The target is a bacterial protein containing a response regulatory domain: MLLECSVEAARAMAYRILVVEDETETRELLTVTLGLHGHHVETAEDGRAALELLARRSYDVILSNLRMPGMNGEDLYRRVEHGWPHLAPRFVFVTGEKSGGFQTQYGGRSVPVLTKPYSPERLRQVIEDVVARDV

The starting design is a 78-residue minibinder: QEDEKGLRRELLKFLRKAKEYREDPERFIREYAEDMEEFFAKAKENFPELQEAYEEFKDSGTPEAFEAFAMAFFFMRR

The site combines a helical stretch of the target, from E25 to H37, with the K116 to S119 loop and the helix beginning at P120. The binder meets it with helices 1 and 4. All structures and effects described here are computed, so they are plausible predictions that no experiment has checked. Every replacement is made in the binder, on the reference, meaning the best design so far.

The first design replaces F with V at position 75, and the result is a large predicted loss. In the reference, this helix 4 ring lies against target K116, P117 and Y118. Valine is probably too short to cover that loop, though the new complex cannot be modelled with confidence.

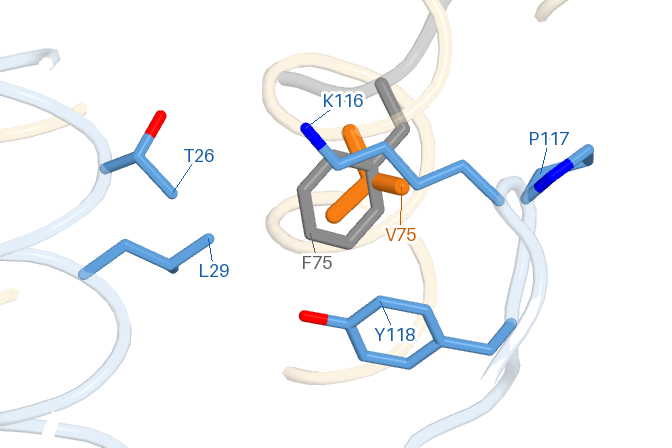
F to V at position 75 near target K116, P117 and Y118, with the old side chain gray, the new one orange and target residues blue. Here and below, any dashes link polar atoms that lie close in one sampled model; a bond that most other predictions lack is treated as absent in the text.

With A to D at position 68, also in helix 4, predicted binding is reduced. The alanine only grazes target P120, and the aspartate grazes S119 and P120. A carboxylate here probably gives up some water without finding a partner in return.

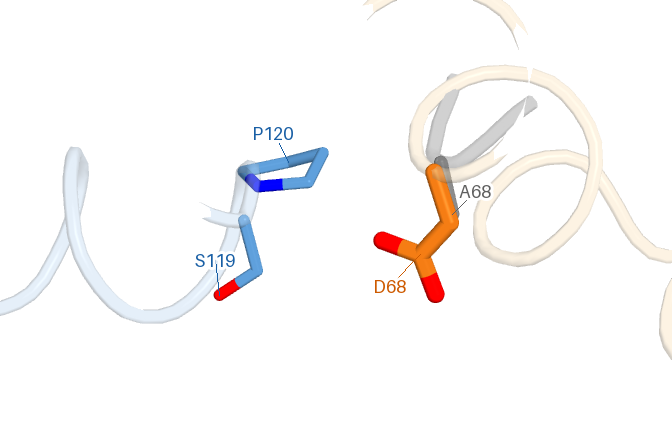
A to D at position 68, beside target S119 and P120.

A to L at position 70 is predicted to be deleterious. Leucine makes no more of target L29 than the alanine's glancing touch. Binder K19 gains contact with target V32, and the contacts leave the loss unexplained.

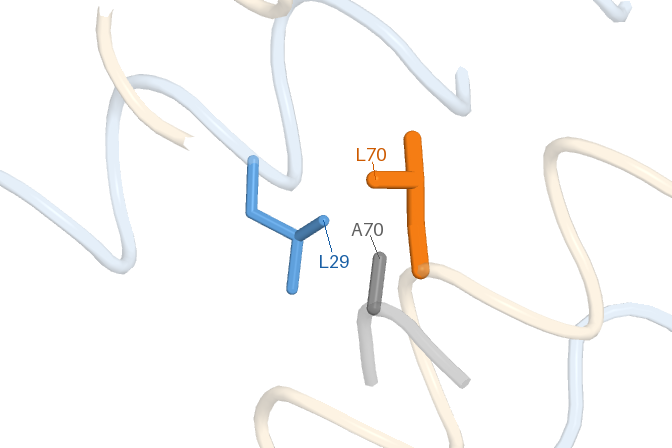
A to L at position 70, near target L29.

Combining F to S at position 75 with R to Q at position 78 gives a predicted loss. Serine keeps only target P117 of the ring's partners. At the binder's C-terminus, glutamine gives up a salt bridge to target E23, along with arginine's unfavorable proximity to K116. Either replacement could be responsible.

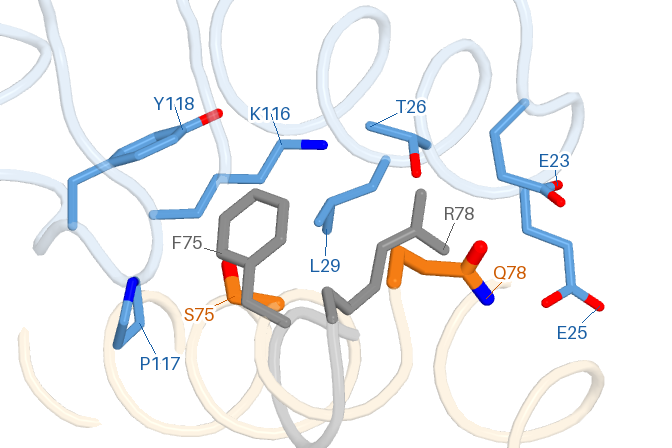
F to S at position 75 and R to Q at position 78, with target E23, K116, P117 and Y118.

The next design carries E to R at position 67 and R to L at position 78, and is expected to be a weaker binder. It removes the helix 4 glutamate that hydrogen-bonds to target H37, as well as the arginine that pairs with E23. The new pose is too uncertain to say what takes their place.

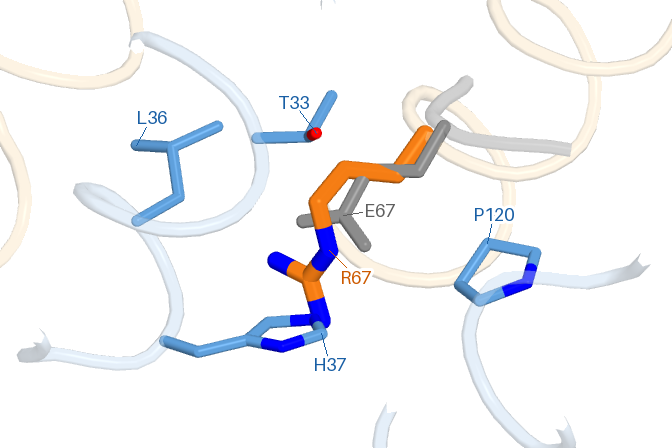
E to R at position 67, with target T33, L36, H37 and P120.

For L to R at position 12 together with E to Y at position 67, the predicted effect is negative. R12, in helix 1, forms a salt bridge with target E25, but binder R8 loses its own. Tyrosine leaves target H37 and P120 for L29, V32 and L36, while binder F74 and L15 lose L29 and V32 respectively. The newcomers seem to compete with existing contacts.

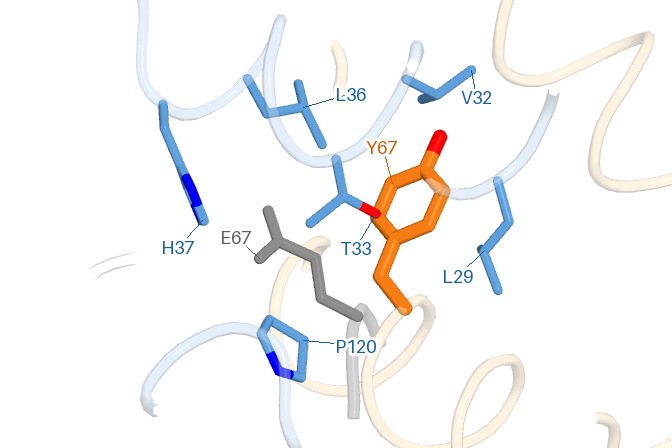
E to Y at position 67, with target L29, V32, L36, H37 and P120.

F to E at position 74 produces a large predicted loss. The helix 4 phenylalanine rests on target L29, a nonpolar surface that should suit a carboxylate poorly, especially with target E25 nearby. That is an inference, since no reliable pose emerges.

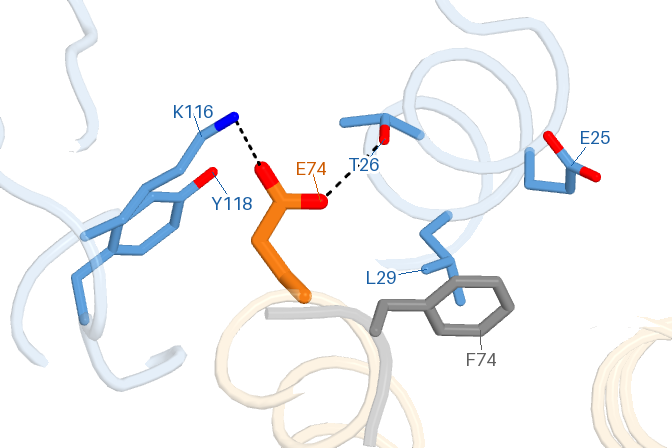
F to E at position 74, with target E25, T26 and L29.

With M to F at position 71 and R to Q at position 78, predicted binding is improved. The methionine in helix 4 sits against target T33, Y118, S119 and P120; the ring keeps these and also reaches L29, L30 and L123. Glutamine trades the E23 salt bridge for packing on target K116, without the charge repulsion. Fuller occupation of a hydrophobic pocket is an attractive explanation, but the replacements are not separated. Both enter the new reference.

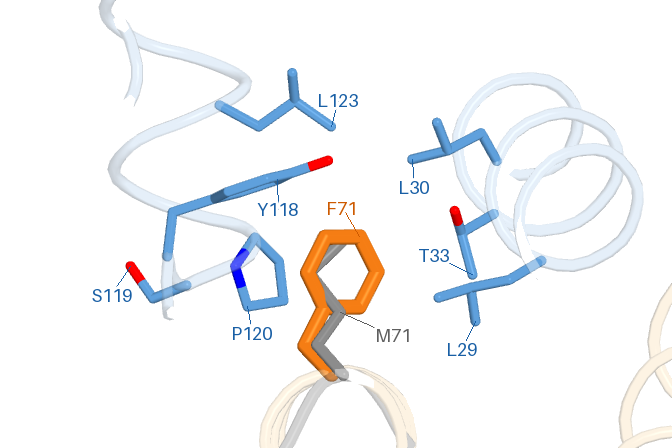
M to F at position 71, among target L29, L30, T33, Y118, P120 and L123.

R to K at position 9 is predicted to be neutral. This helix 1 arginine only brushes target E25, and lysine keeps the charge with no lasting contact, so little seems to be at stake. The reference retains R9.

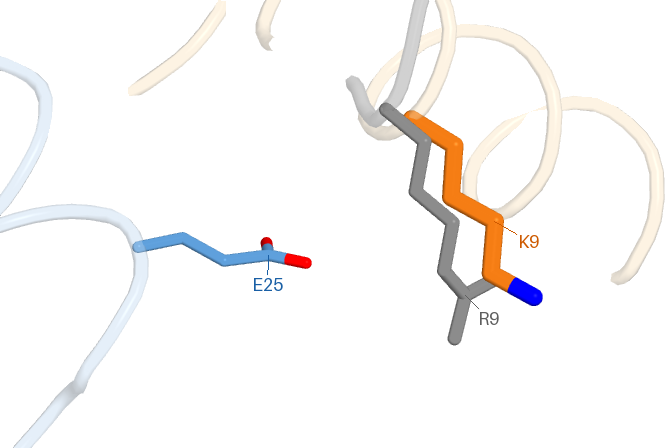
R to K at position 9, near target E25.

Pairing L to E at position 12 with E to P at position 67 brings a large predicted loss. Where leucine lay against target E25 and E28, E12 puts a like charge beside E25, and binder R8 and R16 lose their salt bridges. Proline contacts target T33, L36 and P120, but drops the H37 hydrogen bond and may distort helix 4. Both are plausible costs.

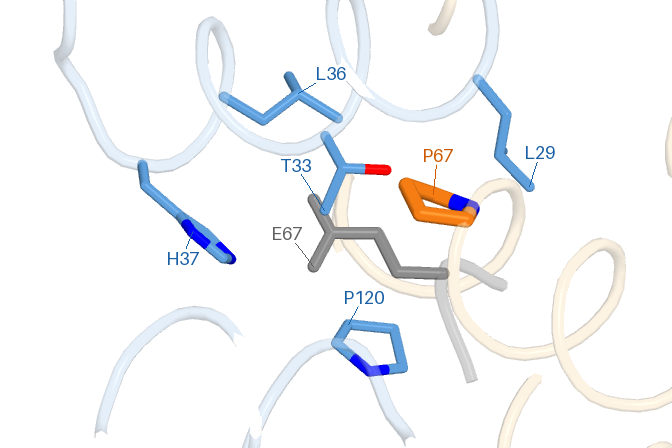
E to P at position 67, with target T33, L36, H37 and P120.

After R to S at position 22, predicted binding is unchanged. This loop arginine skims target G35 and L36, and serine still skims L36, consistent with a peripheral role. The replacement is not kept.

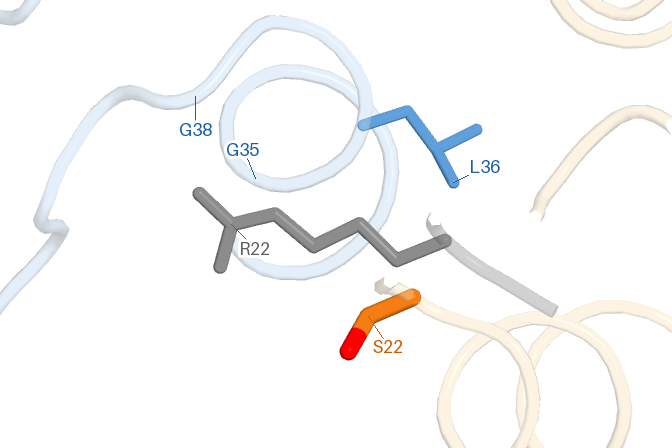
R to S at position 22, near target G35 and L36.

E to L at position 67, made alone, yields a large predicted gain. Leucine keeps the packing on target T33 and P120 and adds L36. The glutamate's hydrogen bond to target H37 goes, but binder E64 now supplies one and also leans on P120. Apparently this largely nonpolar spot suits a compact hydrophobic side chain, with the polar job passing to a neighbor. The gain comes despite binder R8 losing target E23 and Q78 losing K116. This design becomes the reference.

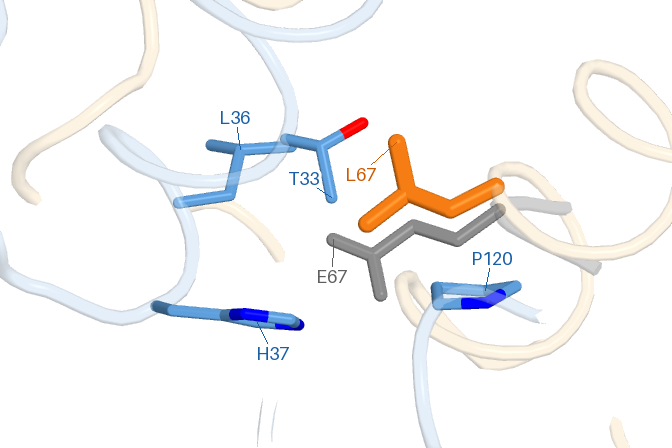
E to L at position 67, among target T33, L36, H37 and P120.

N to Y at position 46 has no appreciable predicted effect and is not carried forward. Neither side chain at this helix 2 position makes a persistent contact with the target.

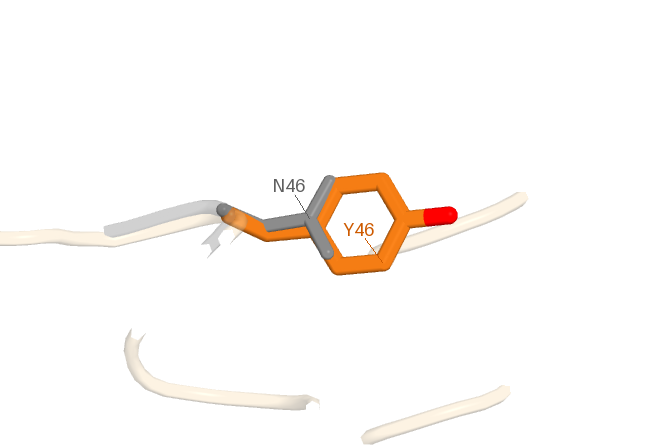
N to Y at position 46, with no target residue close enough to draw.

F to S at position 75, this time by itself, is predicted to be deleterious. The ring's coverage of target K116, P117 and Y118 shrinks to a light touch on P117, and binder E64 loses H37 and P120. Taken with the valine result, this suggests that the target loop needs a broad side chain over it.

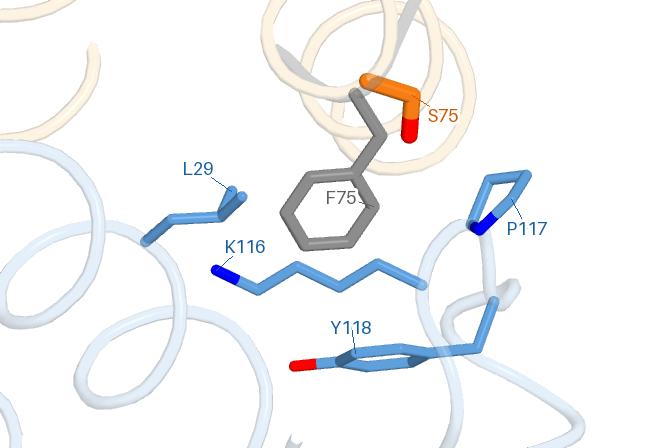
F to S at position 75, with target K116, P117 and Y118.

With L to M at position 67, the design is expected to be a much weaker binder. Methionine holds target T33 and L36 but exchanges P120 for V32, and binder E64 loses its contacts with H37, P120 and the E121 backbone. Hydrophobicity alone is evidently insufficient; leucine's branched shape may seat this part of helix 4 better.

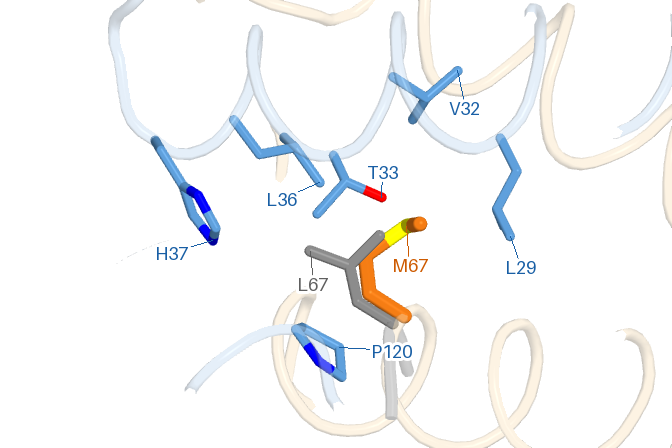
L to M at position 67, with target V32, T33, L36 and P120.

The predicted effect of R to F at position 8 plus P to V at position 25 is strongly negative. In helix 1, phenylalanine still lies on target E25 but cannot form the salt bridge. In helix 2, valine loses the proline's contact with target L36. Binder E64 also disengages, and the cost cannot be divided between the replacements.

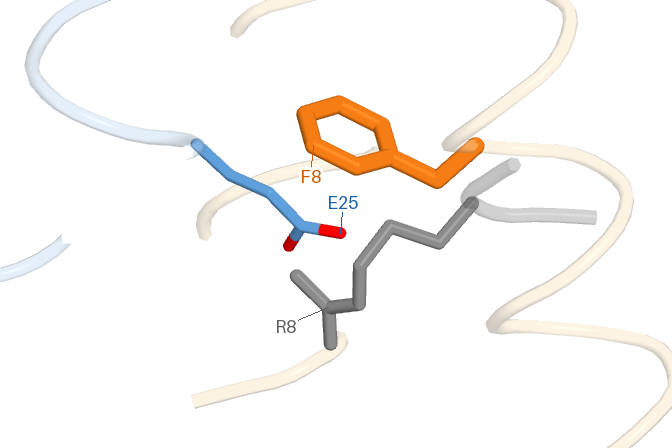
R to F at position 8, beside target E25.

L to F at position 15 greatly reduces predicted binding. Both side chains reach from helix 1 to target L29 and V32, so the local partners do not explain it. Binder E64 again loses H37, P120 and E121, perhaps because the bulkier ring shifts the binder on the site.

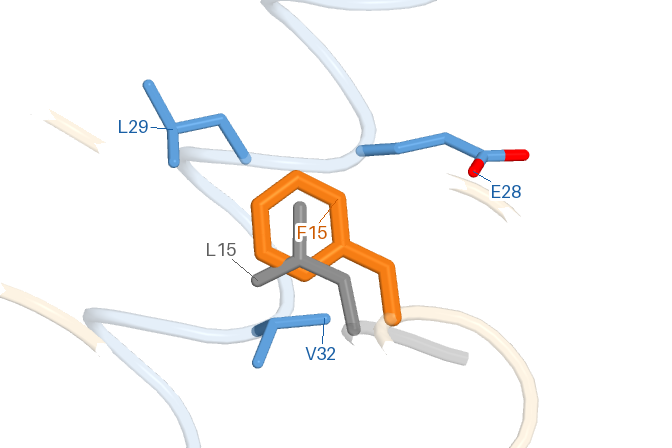
L to F at position 15, with target E28, L29 and V32.

L to A at position 15 with K to Y at position 19 leads to a large predicted loss. Alanine gives up target L29 and hardly reaches V32. Tyrosine settles on target G35 and L36, where lysine had only skirted T31 and V32, while binder P25 loses L36 and R8 switches from target E25 to E23. A gap at 15 and crowding near L36 could both contribute.

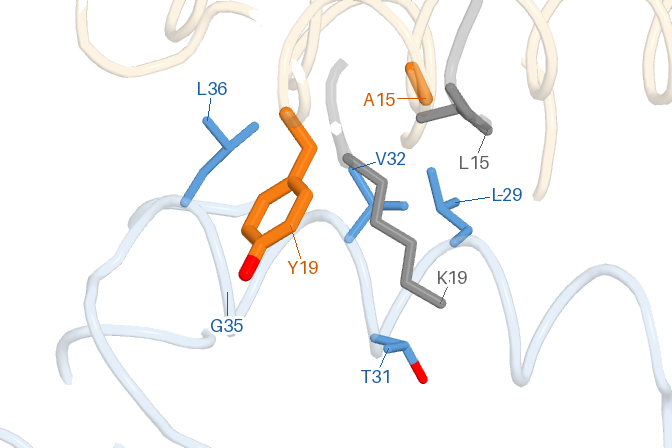
L to A at position 15 and K to Y at position 19, with target L29, V32, G35 and L36.

P to H at position 25 is predicted to be strongly deleterious. Histidine still contacts target L36, yet binder R8 loses its packing on E25 and E64 loses H37 and P120. Proline may help shape the start of helix 2, which would also fit the valine design, but the contacts do not establish this.

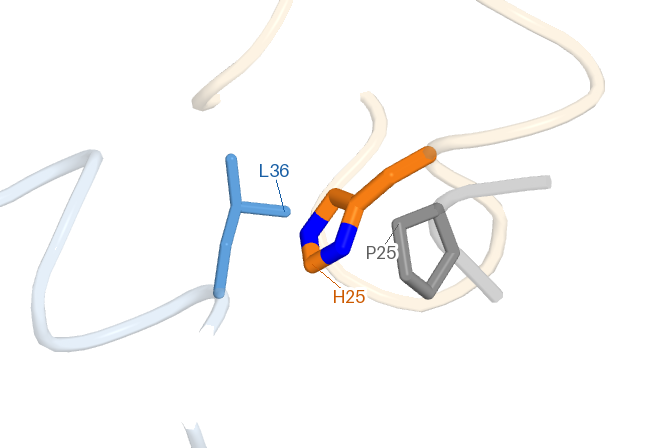
P to H at position 25, beside target L36.

The best design overall carries E to L at position 67, M to F at position 71 and R to Q at position 78. It shows a large predicted gain over the start, with a confidently modelled interface: QEDEKGLRRELLKFLRKAKEYREDPERFIREYAEDMEEFFAKAKENFPELQEAYEEFKDSGTPEAFLAFAFAFFFMRQ

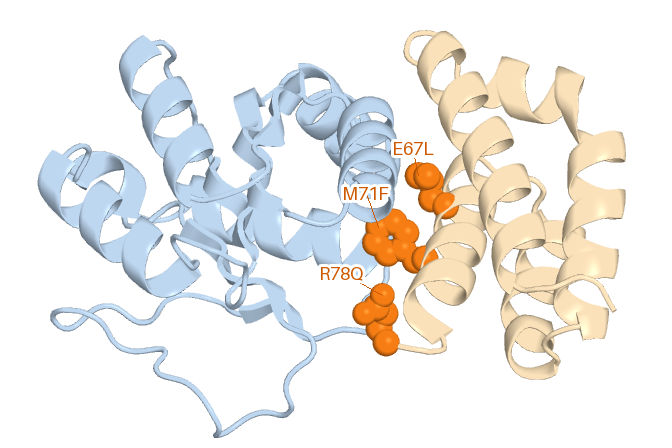
The final complex, with the target pale blue, the binder pale orange and side chains that differ from the start as orange spheres.

For this target, the predictions favor a closely fitted hydrophobic face on helix 4: leucine at 67 against target T33, L36 and P120, and phenylalanines at 71 between T33 and Y118, at 74 on L29, and at 75 over K116 to Y118. Leucine at 67 is the clearest gain, since F71 is only tested alongside Q78. Binder L15 and P25 extend this surface over target L29, V32 and L36, and A68 stays small beside P120.

Charges are favored around the rim, with binder R8 and R16 facing target E25 and E28, an uncharged L12 between them, and E64 engaging target H37, the E121 backbone and R124. The predictions argue against acidic side chains at 68 or 74, and probably 12, against small ones at 75, and against extra bulk at 15 or 70. Even a conservative hydrophobic swap, such as methionine for leucine at 67, is best avoided, whereas the replacements tried at 9, 22 and 46 make little predicted difference.